# Shaping a nanobody against a Penicillium DUF124 protein

The starting design is a 114-residue nanobody that lies across several strands and nearby loops of its target, a DUF124 domain-containing protein from Penicillium. All structures here are predicted, and the binding outcomes are computed from them rather than measured.

Target sequence: MPQGTGTLTSDKGRVLGQFEVEGAQYIFVGNLTGFGQSFSIPNADVTYDAADQLHKESEGFEELPMEKDQIELRLKNGVAITGGFDMPFSDSEVKKGTIVGGGGKWLKL

Starting nanobody: QVQLVESGGGLVQAEGSLRLSCLVSGDDISNRVMGWYRQAPGKQREFVARIGSNGYTNYADSVRGRFTISKDNSKKTLYLQMGSLQPEDTAVYYCRLLSADYYWGQGTQVTVSS

Predicted starting complex, target first:
Amino acid sequence: MPQGTGTLTSDKGRVLGQFEVEGAQYIFVGNLTGFGQSFSIPNADVTYDAADQLHKESEGFEELPMEKDQIELRLKNGVAITGGFDMPFSDSEVKKGTIVGGGGKWLKL
Amino acid sequence: QVQLVESGGGLVQAEGSLRLSCLVSGDDISNRVMGWYRQAPGKQREFVARIGSNGYTNYADSVRGRFTISKDNSKKTLYLQMGSLQPEDTAVYYCRLLSADYYWGQGTQVTVSS
């Protein structure tokens, strides 16, 4: 299975990722709903079956209860973005949030 | 078929050490994201450690500095070296391989006596 590496950030639910995938740069742009706190993942992985899953059409997120130390954000087409937060959340911060919706799309540069 | 088999669990005294192994069959783990989770009696399964496709590691705060995740790609084996063990580390430890289809092992019991 091919994998890409890069960064992912959320600024109050506005998601931006940048990944190197098979020698090319990809941008992920999206929005989260249900968890509005900002985070940064400086060493993120993107996992996919085929590179054409990283496409320009919007893909929804699967529901995700938030964890303190890491994220495993899945798109409904099977693409996963994973990594550890640069600053872990507190227990109280994650009890308040579950990603329940939103989505994103990819742009190959 | 991808299969994950954990081993190396057992009974150990507090402050002791233990090394868990997870043997993977049916996949090349070289560029896979893998990790360890644990579940204590009456609690939800919790994150312990992960190793990313480029070798970058992340740890839960509760184990940082005491546990080390590593991978031997030629042996298709994921490891968790556990040191300075405490009774609170008592749990079933599960290996995970992240892919489109999600794979978990059956778990191995670790019991830390005071």

Numbering is sequential along each chain, with no antibody scheme applied. The binder's first recognition loop, CDR1, meets target Met1, Gln3 and Asp45. In CDR2, Arg50 forms a salt bridge with that aspartate, and Ser53 hydrogen-bonds to it. In CDR3, Arg96 pairs with target Glu72, Leu98 rests on target Thr82, and Ser99 and Tyr102 engage target Arg74. Framework residues Tyr37 and Phe47 meet target Gln70.

Each variant is built on and compared with the template, the best design so far.

## 1. S53N+Y102L

S53N+Y102L is predicted to weaken binding. In the template, binder Ser53 hydrogen-bonds to target Asp45 through both side chain and backbone, while binder Tyr102 bonds to target Arg74. Both hydroxyls are removed, but the variant cannot be placed reliably, and neither substitution can be singled out.

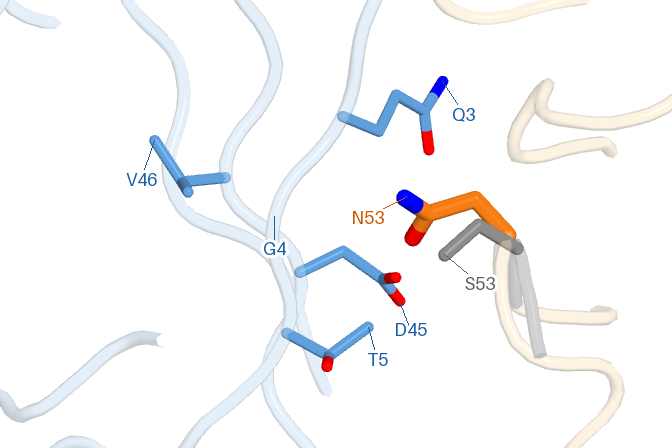
S53N laid onto the template's pose near target Gln3 and Asp45, with the old side chain gray, the new one orange and target residues blue. The close-ups each come from a single predicted structure, whose polar contacts are dashed; the text follows the consensus of the predictions, so the two can differ.

## 2. S53D+R96Y

With S53D+R96Y, predicted affinity decreases sharply. The pair puts a negative charge where binder Ser53 meets target Asp45 and removes the binder's salt bridge to target Glu72. Either could be costly on this acidic surface, though no dependable pose emerges to check that inference.

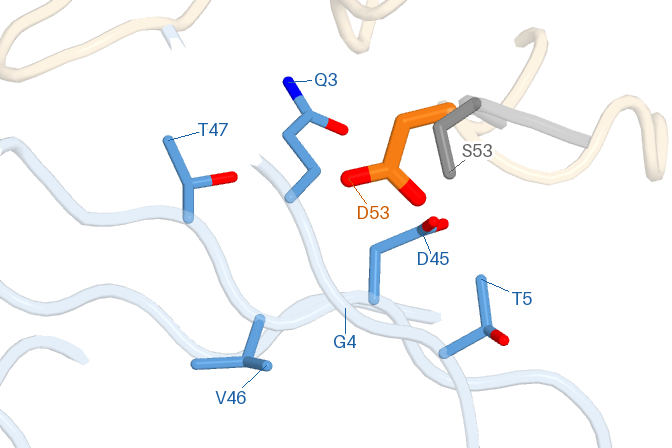
S53D overlaid on the template's pose, near target Gln3, Asp45 and Thr47.

## 3. L98V

L98V is expected to enhance affinity and is carried forward. Binder Leu98 lies against target Thr82, whereas valine contacts both Thr82 and Glu72. The shorter, branched side chain may fit these strands more snugly, even though binder Arg50 loses its own packing against Thr82.

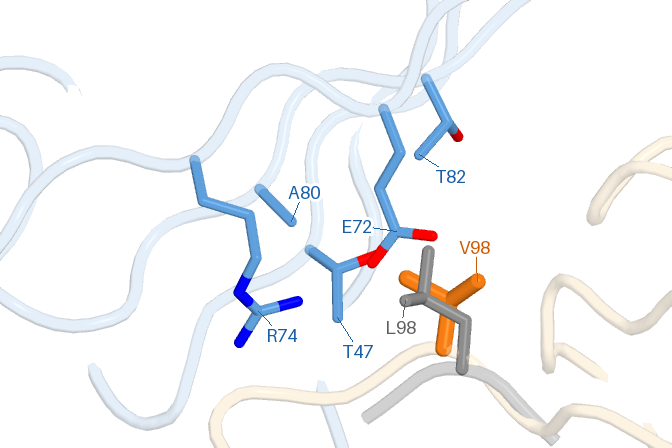
L98V among target Thr47, Glu72, Arg74, Ala80 and Thr82.

## 4. A100S+D101Q

Predicted affinity increases with A100S+D101Q, and both substitutions join the template. Binder Ser100 keeps alanine's backbone hydrogen bond to target Arg74, adds one to target Asp49 and nestles against target Gly78.

Binder residue 101 only grazes Arg74 before and after, although shedding its negative charge may suit an acidic target. A close approach between like charges, binder Asp61 and target Asp69, also disappears. The serine's contacts are suggestive, but the credit belongs to the pair.

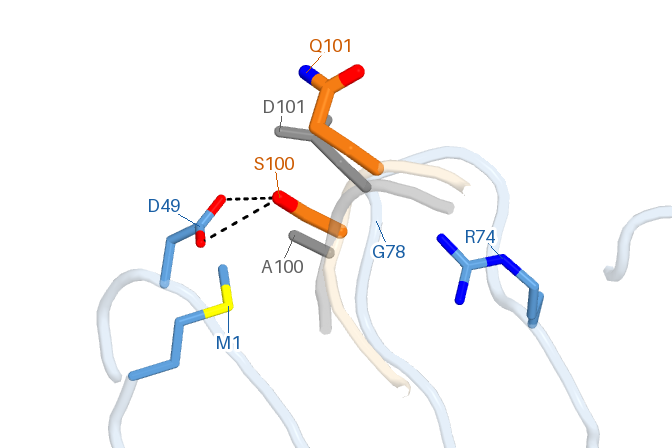
A100S+D101Q with target Met1, Asp49, Arg74 and Gly78.

## 5. Y56H+Y102L

Y56H+Y102L leaves predicted affinity essentially unchanged, so the template stays. Binder His56 retains tyrosine's contact with target Asn43 and adds a hydrogen bond to it. Binder Leu102 still leans on target Arg74 but gives up the hydrogen bond there, along with bonding and packing to target Glu62. A gain may offset a loss, or both changes may matter little.

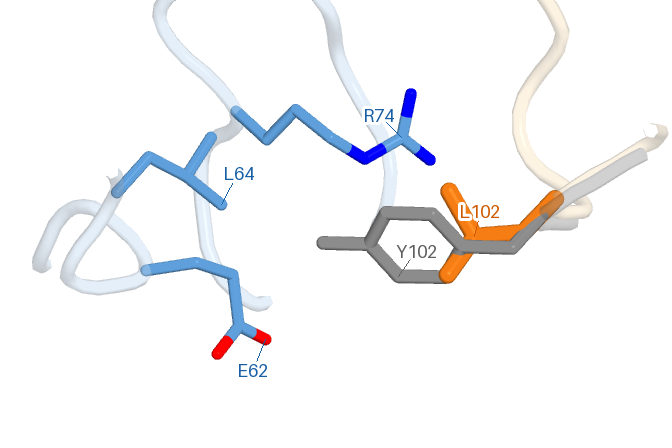
Y102L beside target Glu62, Leu64 and Arg74.

## 6. V98N

V98N is computed to be strongly unfavorable. Binder Val98 sits against target Thr82, and with asparagine the complex has no well-defined arrangement. Since leucine and valine are both accommodated, this spot probably prefers a nonpolar group to an amide that needs hydrogen-bond partners.

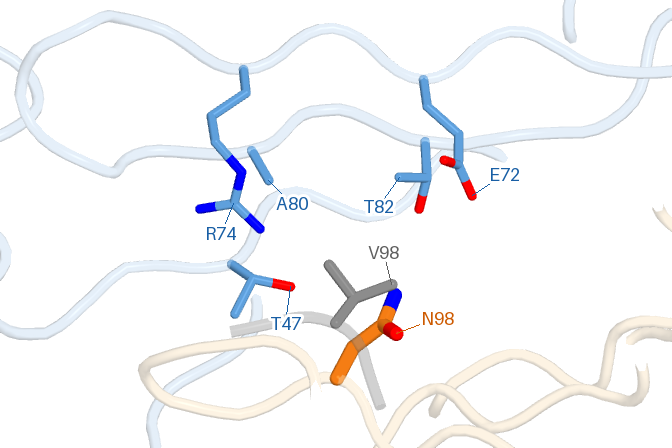
V98N with target Glu72, Ala80 and Thr82.

## 7. S99V

S99V is expected to reduce affinity. Serine and valine at this binder position both touch target Met1 and make a backbone hydrogen bond to target Arg74, so the contacts do not explain the decline.

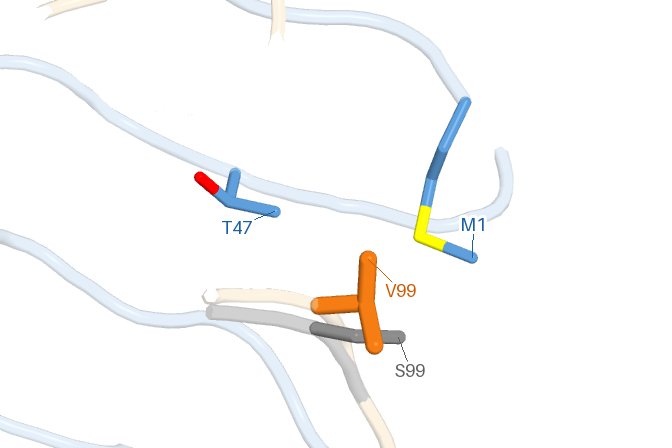
S99V near target Met1 and Thr47.

## 8. N31V+S99N

Predicted affinity decreases with N31V+S99N. Binder residue 31 remains peripheral, brushing target Gln3 and now Met1. Binder Asn99 keeps the backbone bond to target Arg74 but loses serine's contact with Met1, and binder Tyr102 loses its hydrogen bond to Arg74. That suggests a disturbed CDR3, although the two substitutions' effects cannot be separated.

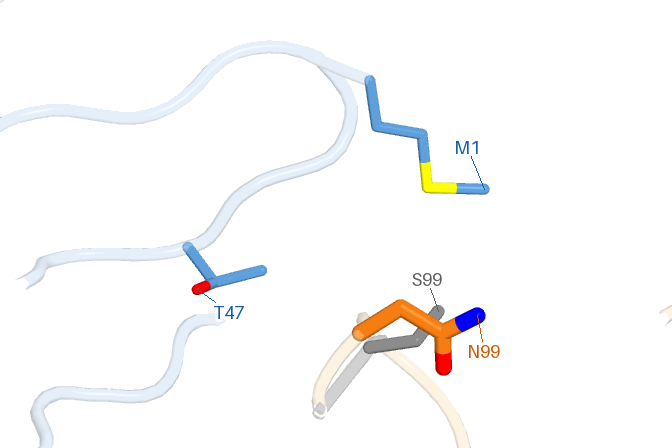
S99N next to target Met1 and Thr47.

## 9. S100F

S100F is predicted to weaken binding. Binder Ser100 engages target Asp49, Arg74 and Gly78, but the variant docks differently, with phenylalanine against target Thr9, Asp11, Arg14 and Leu16. The ring cannot replace serine's side-chain hydrogen bond and may be too large for the original niche.

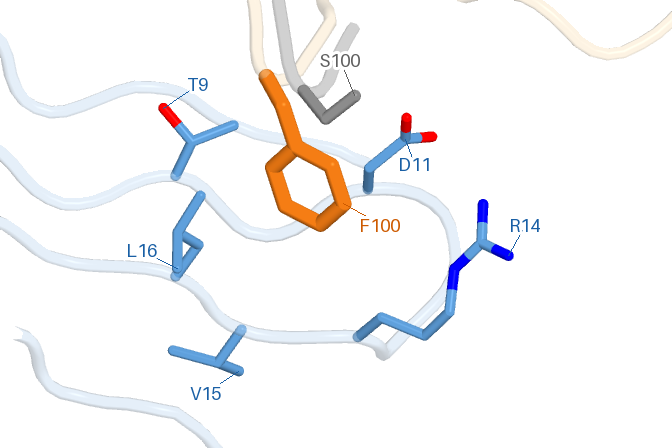
S100F near target Thr9, Asp11, Arg14 and Leu16, with the old binder laid onto the new pose.

## 10. Y56D

Y56D is expected to reduce affinity greatly. The ring of binder Tyr56 rests on target Asn43, while the aspartate variant finds no convincing placement. Histidine is tolerated here alongside Y102L, so the likely problem is losing a ring, adding negative charge near an acidic surface, or both.

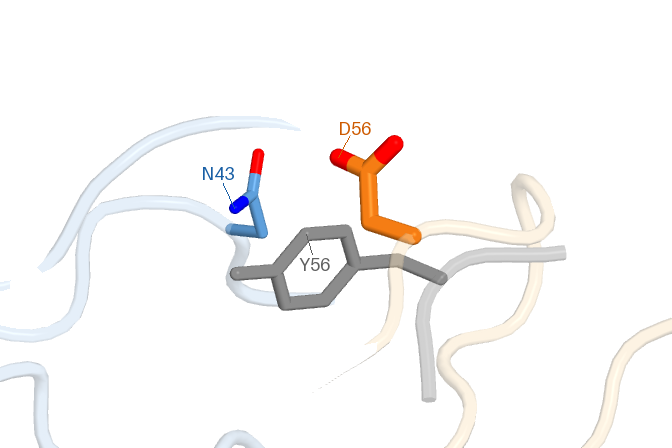
Y56D beside target Asn43.

## 11. R50Y

R50Y brings a large decrease in predicted affinity. Binder Arg50 makes a salt bridge with target Asp45 and a hydrogen bond to target Thr82. Tyrosine loses both, while staying against target Gly83 and bonding to the backbone of Gly84.

Other binder contacts rearrange: Val33 replaces Val98 against Thr82, and Asn58 trades packing at Gly84 for a bond to the backbone of target Asp69. These gains apparently cannot replace arginine's charge and polar network.

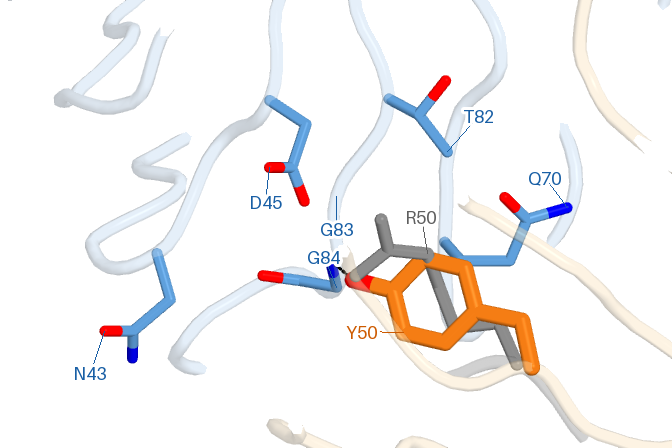
R50Y among target Asp45, Thr82, Gly83 and Gly84.

## 12. Y102V

Y102V is computed to be highly unfavorable. Binder Tyr102 lies against target Glu62 and Arg74 and hydrogen-bonds to both, whereas valine makes no lasting contact with the target. It has no hydroxyl and probably lacks the reach or shape that lets leucine still meet Arg74.

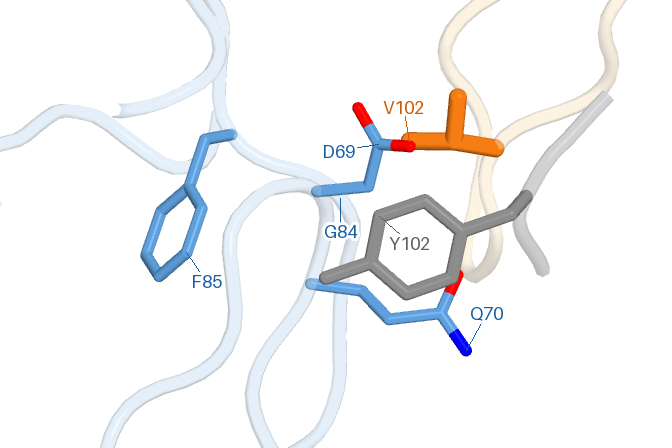
Y102V with target Asp69, Gln70, Gly84 and Phe85, showing the old binder laid onto the new pose.

## 13. R32W

R32W is predicted to strengthen binding and enters the template. Tryptophan gives up binder Arg32's hydrogen bond to the backbone of target Met1 but keeps the packing, and a broad aromatic ring is generally a good partner for methionine.

Binder Arg50 also gains contacts with target Gln70 and Thr82, plus a hydrogen bond to the backbone of target Gly83. Part of the benefit may therefore come from better seating of CDR2.

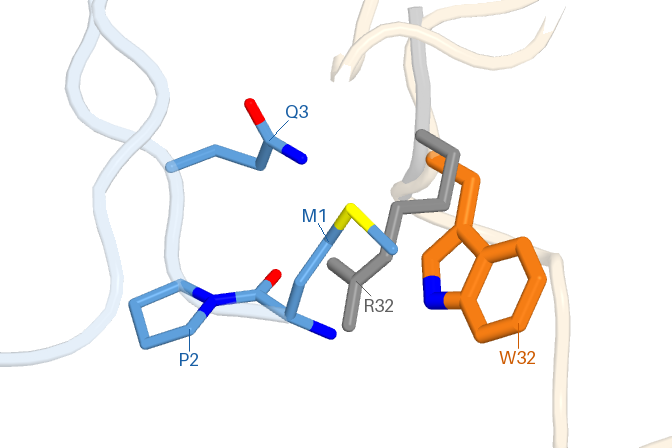
R32W beside target Met1, Pro2 and Gln3.

## 14. V33I

With V33I, predicted affinity decreases steeply. Isoleucine keeps binder Val33's contact with target Asp45 and also reaches target Gln3, to which binder Asn31 gains a backbone hydrogen bond. However, binder Ser53 loses its backbone bond to Asp45, and binder Arg50 loses its packing against target Thr82 and its bond to target Gly83. One extra carbon seems enough to push CDR2 out of position.

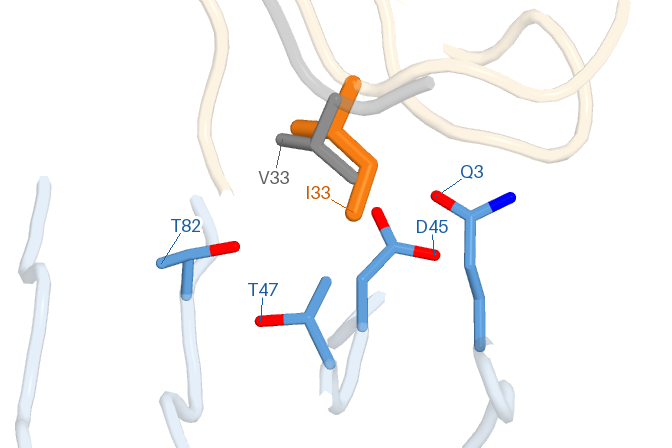
V33I among target Gln3, Asp45, Thr47 and Thr82.

## 15. Y102I

Y102I is predicted to weaken binding severely. It removes the hydroxyl that links binder Tyr102 to target Glu62 and Arg74, and the resulting pose is uncertain. Isoleucine and valine both branch next to the backbone, which may suit this position poorly. Leucine branches farther out and appears better tolerated, though that evidence comes from a variant that also carries Y56H.

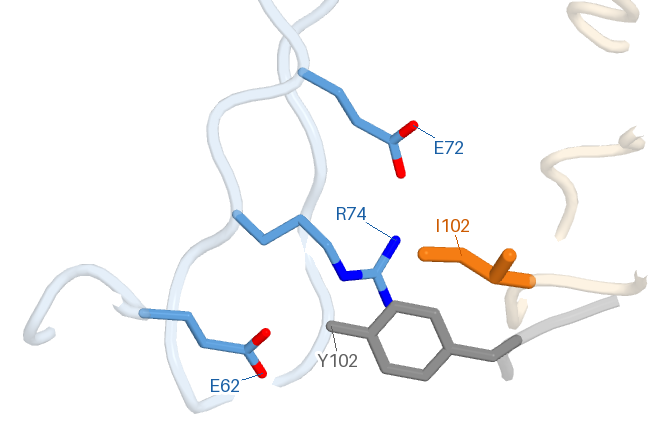
Y102I placed onto the template's pose, near target Glu62, Glu72 and Arg74.

## 16. S100M

S100M is expected to reduce affinity substantially. Methionine touches target Tyr48, Asp49 and Gly78 but loses binder Ser100's hydrogen bonds to Asp49 and target Arg74. Farther away, binder Arg50 loses packing against target Gln70, and binder Arg50 and Asn58 lose their bonds to the target backbone at Gly83 and Gly84. As with phenylalanine, bulk here seems to unsettle the wider interface.

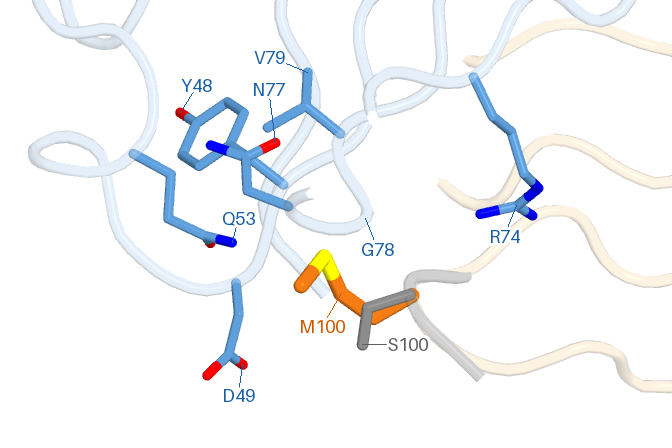
S100M with target Tyr48, Asp49, Arg74 and Gly78.

## The final design

The best design is variant 13, which carries R32W+L98V+A100S+D101Q. Its predicted binding is far stronger than that of the starting nanobody, and its interface is modelled with confidence.

Final nanobody: QVQLVESGGGLVQAEGSLRLSCLVSGDDISNWVMGWYRQAPGKQREFVARIGSNGYTNYADSVRGRFTISKDNSKKTLYLQMGSLQPEDTAVYYCRLVSSQYYWGQGTQVTVSS

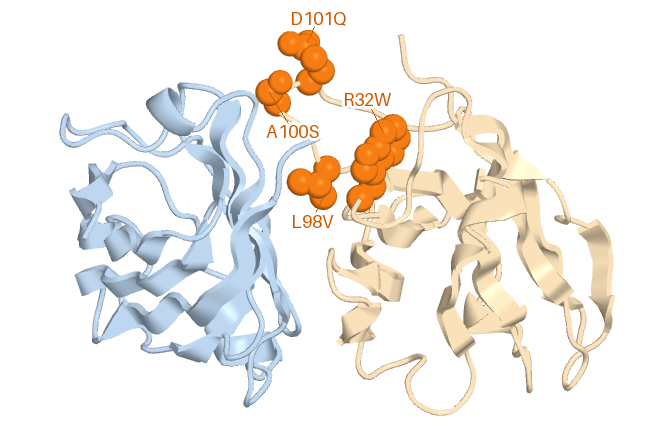
The whole final complex, with the target pale blue, the binder pale orange and the side chains that differ from the start as orange spheres.

## What this target wants from a binder

The predictions favor compact nonpolar side chains against the target's strands: valine at binder position 33, on target Asp45, and valine at 98, on target Glu72 and Thr82. Two binder arginines accompany them. Arg96 pairs with Glu72, while Arg50, bridged to Asp45 in earlier templates, ends up engaging target Gln70, Thr82 and Gly83.

Around this center, the models favor aromatic rings, with binder Trp32 on target Met1, binder Tyr56 on target Asn43, and binder Tyr102 bonding to target Glu62 and Arg74. Small polar residues complete the fit: binder Ser53 and Ser100 hydrogen-bond to target Asp45 and Asp49 respectively, and the backbones of binder Ser99 and Ser100 hold Arg74. The case for binder Ser53, Arg96 and Gln101 is less direct, because those positions change only in pairs.

On the binder, the predictions argue against extra bulk at 33 or 100, asparagine at 98, valine at 99, valine or isoleucine at 102, aspartate at 56, and trading Arg50 for tyrosine. Added packing is not computed to pay off in the variants where it disrupts the hydrogen bonds of CDR2.